# Fitting a nanobody to an acidic sheet and a glycine-rich loop

Exposed carboxylates are well solvated, and a binder that covers them must make up for the water they lose. A loop of alanines and glycines poses a different problem, because it offers little to grip except backbone. Both occur, beside two tyrosines, at this site on the regulator of ribonuclease activity B domain-containing protein from Actinomycetes.

Target sequence: MGIFRRHKTATFDTGHAGDDQLLTQLSKESDLGAPRHWVHYLYFADEADARAAAAVVQAAGWELQRVDESAAGGPEWVVIAERNGAITSPEAVHDARVFFEDVARRWPGGDYDGWEASM

Starting nanobody (VHH): QVQLVESGGGLVQPGGSLRLSCAASGFKFKRRVMNWVRQPPGKGLEWVSGITGKDGTTTYADSVEGRFTIIRDNDKKMVYLQMTSLKTEDTAVYYCAREAPYHKEFGIEAIDVEGQGTQVTVSS

Predicted complex (target, then binder):
């Protein structure tokens, strides 16, 4: 007896702690089975790499919201990929991370920065 | 889920000081330019100040330069606005807002206002 619960939250185990935290937060605010706008951010060292990566991302069925210079105060370029009406299940989030991390690794300095979803 | 939660507003006399806070969650904070915008009574939104994520470059509207200081803490995902020498025209609801991760052609339209804001009232 006397079980001390540290947290009573929905938890996920996608293999990425940050994604698990986002899924937990999203599940508090909405139904994960609801279709939503799903946006992913990748960064690359220069324009040529960003545009090459964007072509791979688009060929895989993602829409390109934008490929542009980053506004973050560095020389990076951002690739923004999106889907409308997406289901952000734990499995879908895991698969997207594997895909986008693989894309990012193809170019030196490529980085998958993560995702956002509407409620 | 993007959340921006503003706090620290209140009632203060002209010449007074306040420090506003903004707690951010649900996005990659350090890669976004963060801004303070405000809405005076009966008026539209006006830009107050901005700060870049990587090098911490600050910018200010002419009306607040020298009186307000924007500060960010990337580890805590916080933005602050230190206001001094407050004037009645500083009365407004103040919003913390993130900028698009790329440069837009249009000024304030590139800024997503997502929080409830915090009321600052400067009155005798």
């Amino acid at each position: 007896m006397g079980i001390f619960r540290r947290h009573k939250t929905a938890t996920f185990d996608t293999g990425h702690a940050g994604d698990d935290q986002l899924l937990t937060q999203l599940s508090k605010e909405s139904d994960l089975g609801a279709p939503r706008h799903w946006v992913h951010y990748l960064y690359f060292a220069d324009e040529a790499d960003a545009r090459a990566a964007a072509a791979v991302v688009q060929a895989a069925g993602w829409e390109l919201q934008r490929v542009d210079e980053s506004a973050a105060g560095g020389p990076e370029w951002v690739v923004i990929a999106e889907r409308n009406g997406a289901i952000t299940s734990p499995e879908a989030v895991h698969d997207a991370r594997v895909f986008f991390e693989d894309v990012a690794r193809r170019w030196p300095g490529g980085d998958y920065d993560g995702w956002e979803a509407s409620m | 889920q993007v959340q921006l939660v503003e706090s620290g507003g209140g009632l203060v006399q002209p010449g007074g000081s306040l420090r506003l806070s903004c707690a951010a969650s649900g996005f990659k904070f350090k890669r976004r330019v963060m801004n303070w915008v405000r809405q005076p009574p009966g008026k539209g939104l006006e830009w107050v100040s901005g700060i870049t994520g990587k090098d911490g470059t600050t910018t200010y509207a002419d009306s607040v330069e020298g009186r307000f200081t924007i500060i960010r803490d990337n580890d805590k995902k916080m933005v602050y606005l230190q206001m001094t020498s407050l004037k009645t025209e500083d009365t407004a609801v103040y919003y913390c807002a993130r900028e698009a991760p790329y440069h837009k052609e249009f000024g304030i339209e590139a800024i997503d206002v997502e929080g409830q804001g915090t009321q600052v009232t400067v009155s005798s």

All structures and binding effects here are predicted by computation, not measured in a laboratory. Numbering is sequential along each chain and follows no antibody scheme. Each mutant is made from, and compared with, the best design so far, called the reference.

## Y102V

Binder Y102 rests against target R66, D68 and I80. With valine there, the design ranks lower and has no reliable pose. The lost ring or valine's branching near the backbone could be responsible.

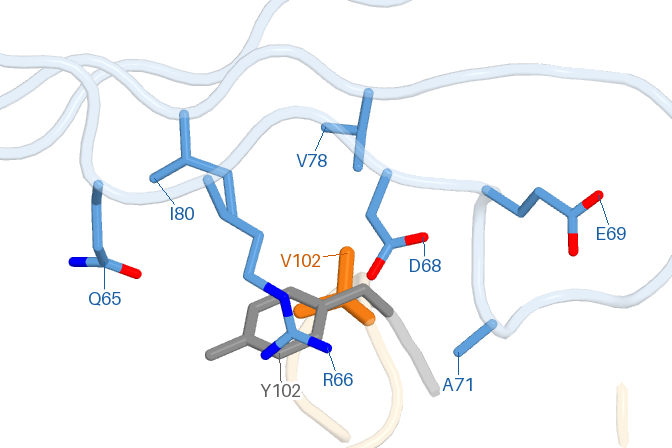
Y102V near target R66, D68 and I80, with the old side chain gray, the new one orange and target residues blue. In every panel, a dashed line is a polar contact in that particular model; the text counts only contacts that most of the models share.

## K54Y

Binder K54 forms a salt bridge with target E76 and a backbone hydrogen bond with target A72. Tyrosine is predicted to stabilize the complex, and this mutant becomes the reference. Y54 keeps the backbone bond, hydrogen-bonds to E76 and lies along target A72, G73 and G74. A flat ring probably suits the exposed backbone of this loop.

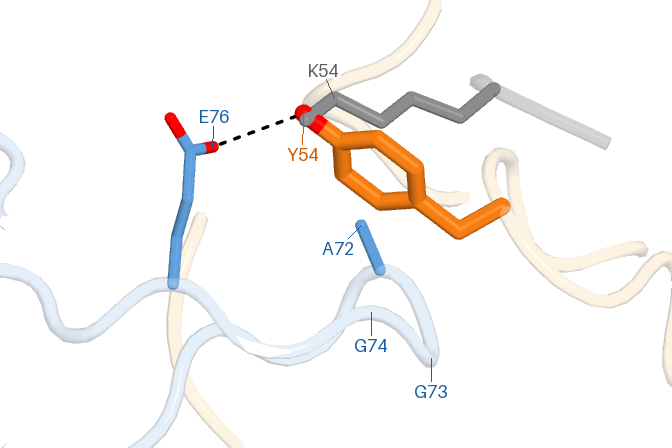
K54Y beside target A72, G73, G74 and E76.

## Y102H

Histidine replaces the binder tyrosine that meets target R66, D68 and I80. The change is predicted to be neutral and is not kept. In a shifted pose, H102 touches I80 and hydrogen-bonds to target Y41 and the R66 backbone. Binder K28 and R98 lose salt bridges, which may offset those bonds.

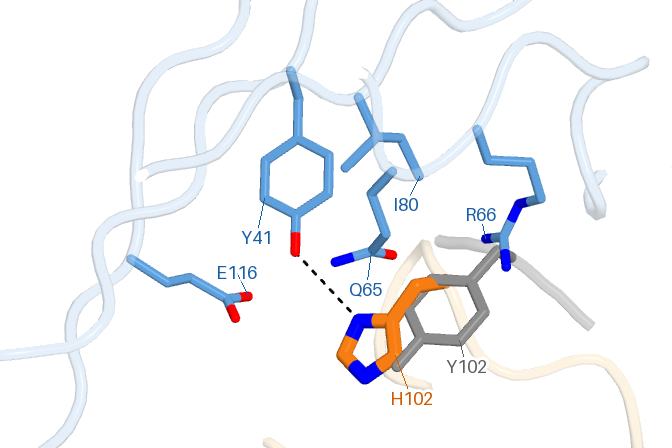
Y102H near target Y41, R66 and I80, with the old binder laid onto the new pose.

## A100S + Y102A

Binder A100 only grazes target A71, while Y102 covers target R66, D68 and I80. The double mutant ranks higher, and both replacements are carried forward. S100 has no steady target contact in this model, and A102 just reaches R66. These contacts do not explain the gain, and neither replacement can be credited alone.

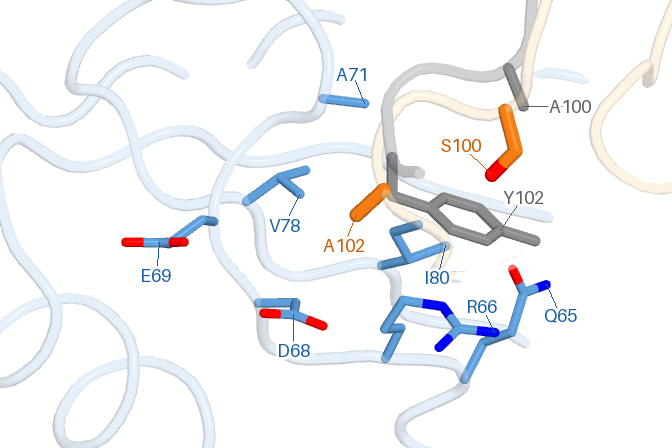
A100S + Y102A near target R66, D68, A71 and I80.

## R31Q + R32Y

Binder R31 leans on target Y43 and forms salt bridges with target E76, D111 and D113. Its neighbor R32 lightly touches target A72 and E116. This pair of replacements is computed to be strongly unfavorable, leaving no dependable pose. Removing two positive charges beside an acidic patch is the likely cause.

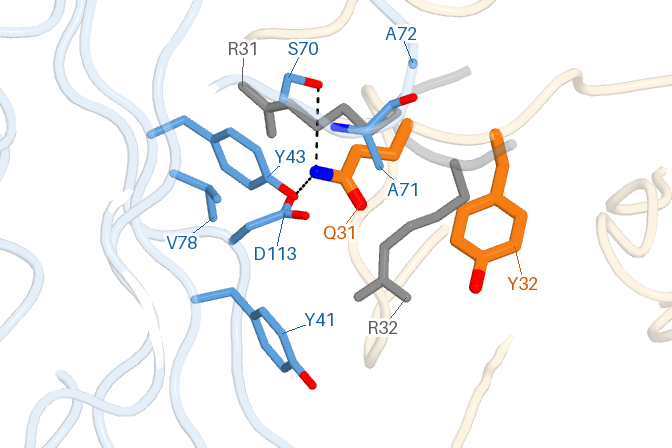
R31Q + R32Y near target Y41, Y43, A72 and D113.

## G53W + Y54W

Binder G53 and Y54 both make backbone hydrogen bonds with target A72, and Y54 lines the target loop. Two tryptophans rank far lower. No pose is well defined, perhaps because the rings crowd the loop or because the binder's backbone needs glycine's flexibility.

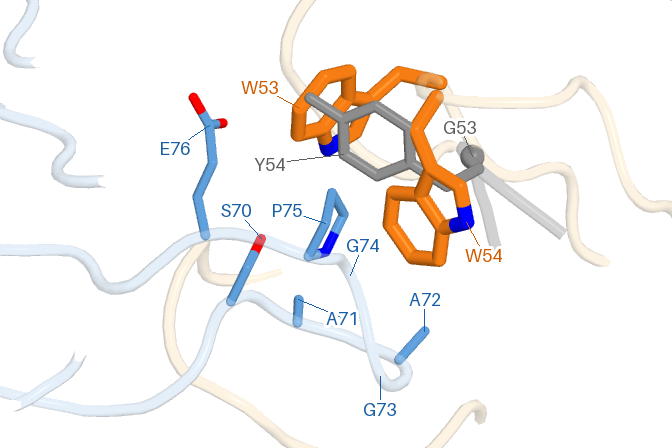
G53W + Y54W beside target residues S70 through E76.

## Y54R + A102I

Binder Y54 lies along target A72 to G74, and A102 grazes target R66. The mutant ranks lower. It adopts a different pose, with R54 on target A71 and I102 against target L22, L26, W115 and M119. Isoleucine may favor this other hydrophobic surface, although the two effects cannot be separated.

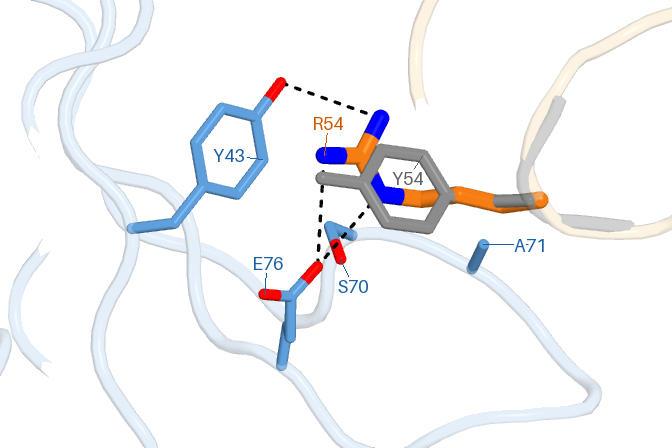
Y54R near target Y43, A71 and E76, with the old binder laid onto the new pose.

## R31P + R32Y

Proline replaces binder R31, the partner of three target carboxylates, and tyrosine replaces the lightly engaged R32. Together they are predicted to be highly deleterious, and no reliable pose emerges. Charge loss is again a plausible reason, and proline may also distort the binder loop.

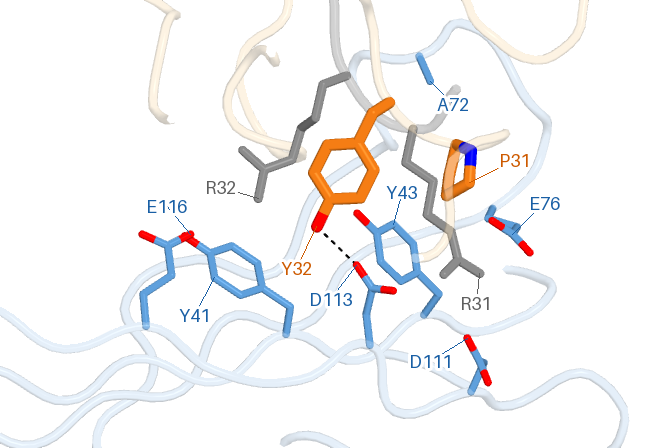
R31P + R32Y near target E76, D111, D113 and E116.

## Y54R

Arginine now replaces only the binder tyrosine covering target A72 to G74. It is predicted to destabilize the complex. R54 forms a salt bridge with target E76 but loses the loop packing and the backbone bond to A72. As with lysine, charge seems worth less here than a fitted ring.

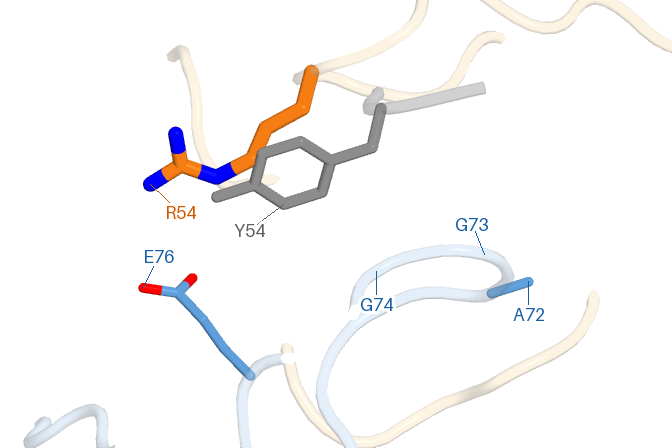
Y54R beside target A72, G73, G74 and E76.

## K28H + K30V

Binder K28 has a salt bridge to target D111, and K30 brushes target A72. The replacements are predicted to be beneficial, and both enter the reference. H28 barely reaches target D113, while V30 stays marginal at A72. The contacts leave the gain unexplained, but the K28 salt bridge appears dispensable.

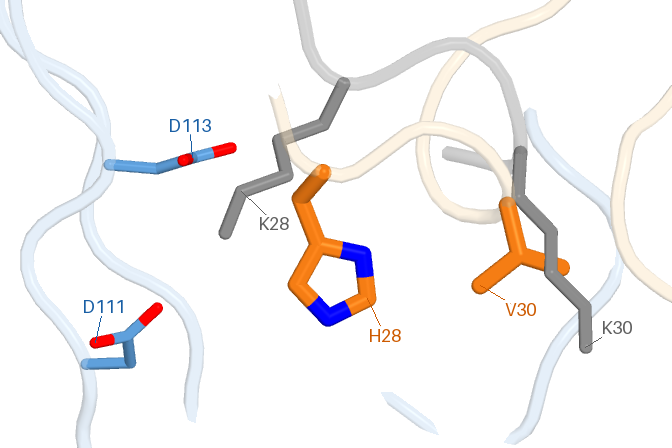
K28H + K30V near target D111 and D113.

## F106W

In this reference, binder F106 sits against target H37. Tryptophan is computed to be unfavorable. It makes no persistent target contact, which suggests that the larger ring cannot settle where phenylalanine does.

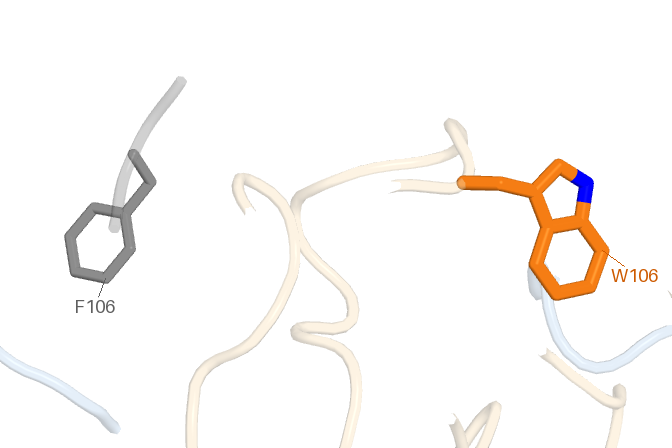
F106W, with the old binder laid onto the new pose and no target residue close enough to draw.

## A102V

Binder A102 now touches target Y41. The valine mutant ranks lower. Its pose shifts, and V102 meets target R66 and V78 instead. Since valine trails both tyrosine and alanine at this position, β-branching is a likelier problem than size alone.

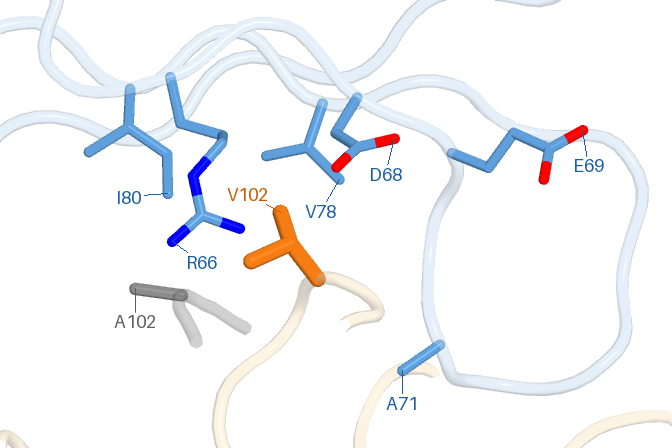
A102V near target R66, V78 and I80, with the old binder laid onto the new pose.

## H103Y

Binder H103 lies against target R66. Tyrosine here is predicted to be deleterious. It only skims target R66 and A71, and binder Y54 loses contact with target P75. The longer ring may unsettle the fit of neighboring loops.

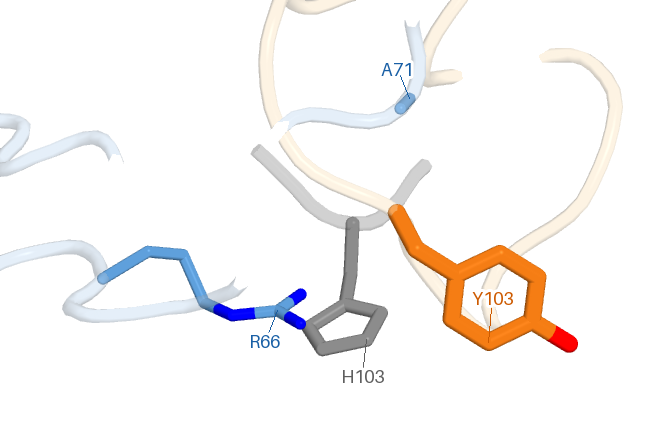
H103Y near target R66 and A71, with the old binder laid onto the new pose.

## P101V

Binder P101 rests on target Y41 and makes a backbone hydrogen bond to target R66. Valine is predicted to destabilize the complex greatly. Yet it keeps both contacts and adds target I80, while binder Y54 loses target P75. Such small differences hardly explain the penalty, which may come from losing proline's restraint on loop shape.

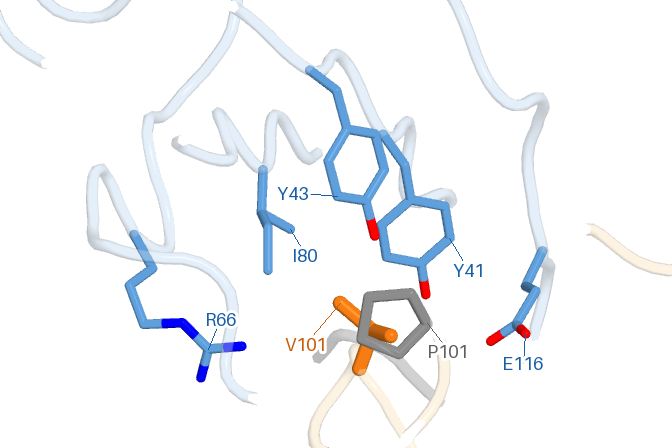
P101V among target Y41, Y43, R66 and I80.

## V33L + F106R

Binder V33 grazes target A71 and A72, and F106 contacts target H37. The combination ranks lower. L33 scarcely reaches A71, and R106 finds no steady partner. Loss of the H37 contact may contribute, as with F106W.

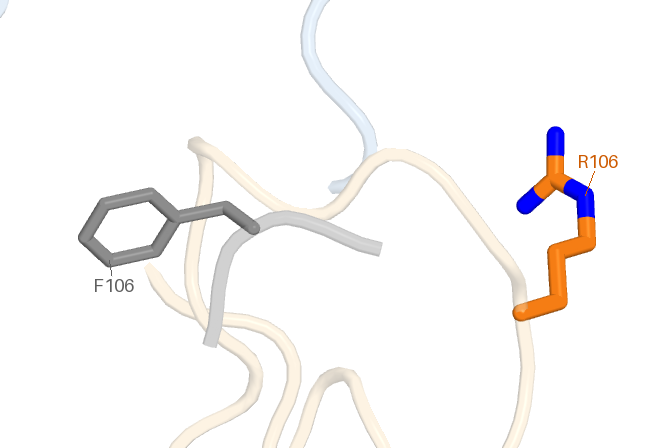
F106R, with the old binder laid onto the new pose and no target residue within drawing range.

## R32E + Y54N

Binder R32 now pairs with target E116, while Y54 spans target A72 to P75 and hydrogen-bonds to target E76. The mutant is computed to be very unfavorable and lacks a trustworthy pose. Glutamate probably repels E116, and asparagine would cover less of the loop, but their shares are unknown.

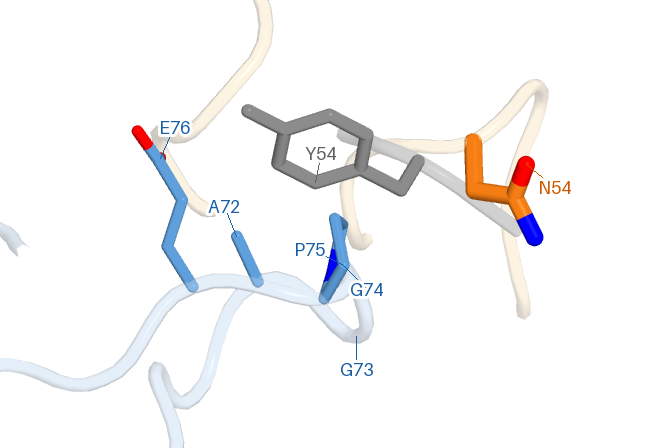
Y54N beside target A72 through E76, with the mutant laid onto the earlier pose.

## R31Q + F106M

Binder R31 engages target Y43, E76, D111 and D113, and F106 touches target H37. This mutant ranks far lower, with no convincing pose. Because R32 is retained, the result points toward a need for charge at position 31, although F106M may contribute.

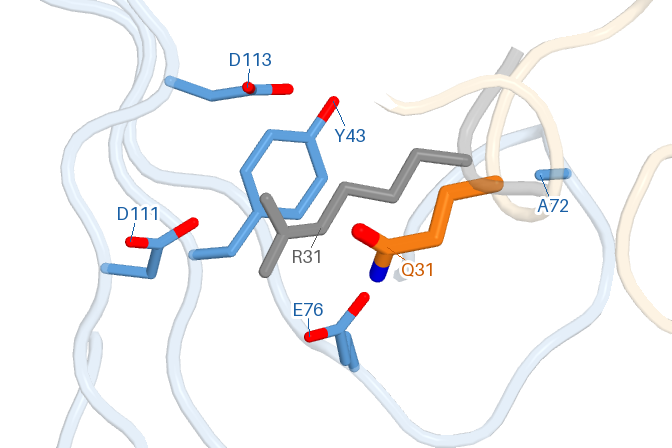
R31Q near target Y43, E76, D111 and D113, with the mutant laid onto the earlier pose.

## Y54T

Threonine replaces the binder ring that covers target A72 to P75. It is predicted to be deleterious. T54 hydrogen-bonds to the backbone of target A72, G73 and G74, but packs only against G74 and loses the bond to target E76. The added hydrogen bonds apparently do not replace tyrosine's breadth and reach.

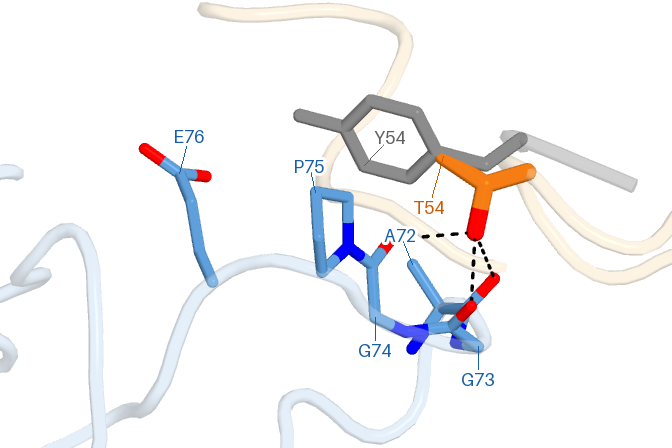
Y54T beside target A72, G73, G74, P75 and E76.

## What this target wants from a binder

The best design of the series carries K28H + K30V + K54Y + A100S + Y102A. It ranks far higher than the start, and its interface is predicted with moderate confidence.

Final sequence: QVQLVESGGGLVQPGGSLRLSCAASGFHFVRRVMNWVRQPPGKGLEWVSGITGYDGTTTYADSVEGRFTIIRDNDKKMVYLQMTSLKTEDTAVYYCARESPAHKEFGIEAIDVEGQGTQVTVSS

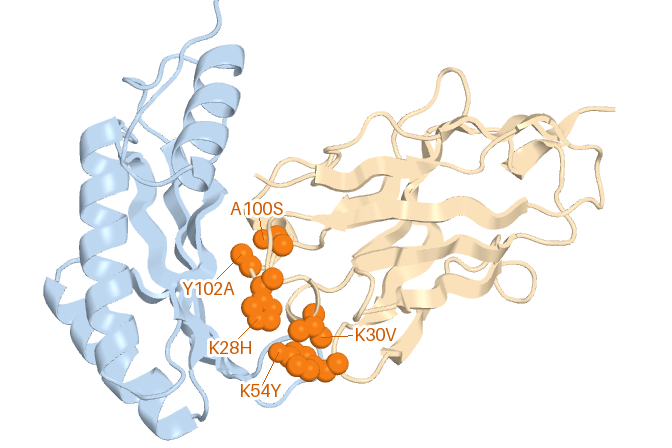
The final complex, with the target pale blue, the binder pale orange and side chains that differ from the start as orange spheres.

The predictions favor positive charge aimed at the acidic patch: binder R31 against target E76, D111 and D113, and binder R32 against target E116. Every mutant that removes either ranks far lower, though neither is replaced alone. The lysines at binder positions 28 and 30 appear unnecessary.

Along the target's A72 to P75 loop, the models favor tyrosine at binder position 54 over lysine, arginine or threonine. Binder G53 adds a backbone hydrogen bond beside it.

Near target Y41 and R66, they favor a compact binder loop built around P101, with alanine at 102 and histidine at 103. In the final model, binder S100 hydrogen-bonds to target Y41 and E116, and binder F106 rests on target H37.

The predictions argue against losing the two arginines or the proline, paired tryptophans at 53 and 54, β-branching at 102, and larger rings at 103 or 106.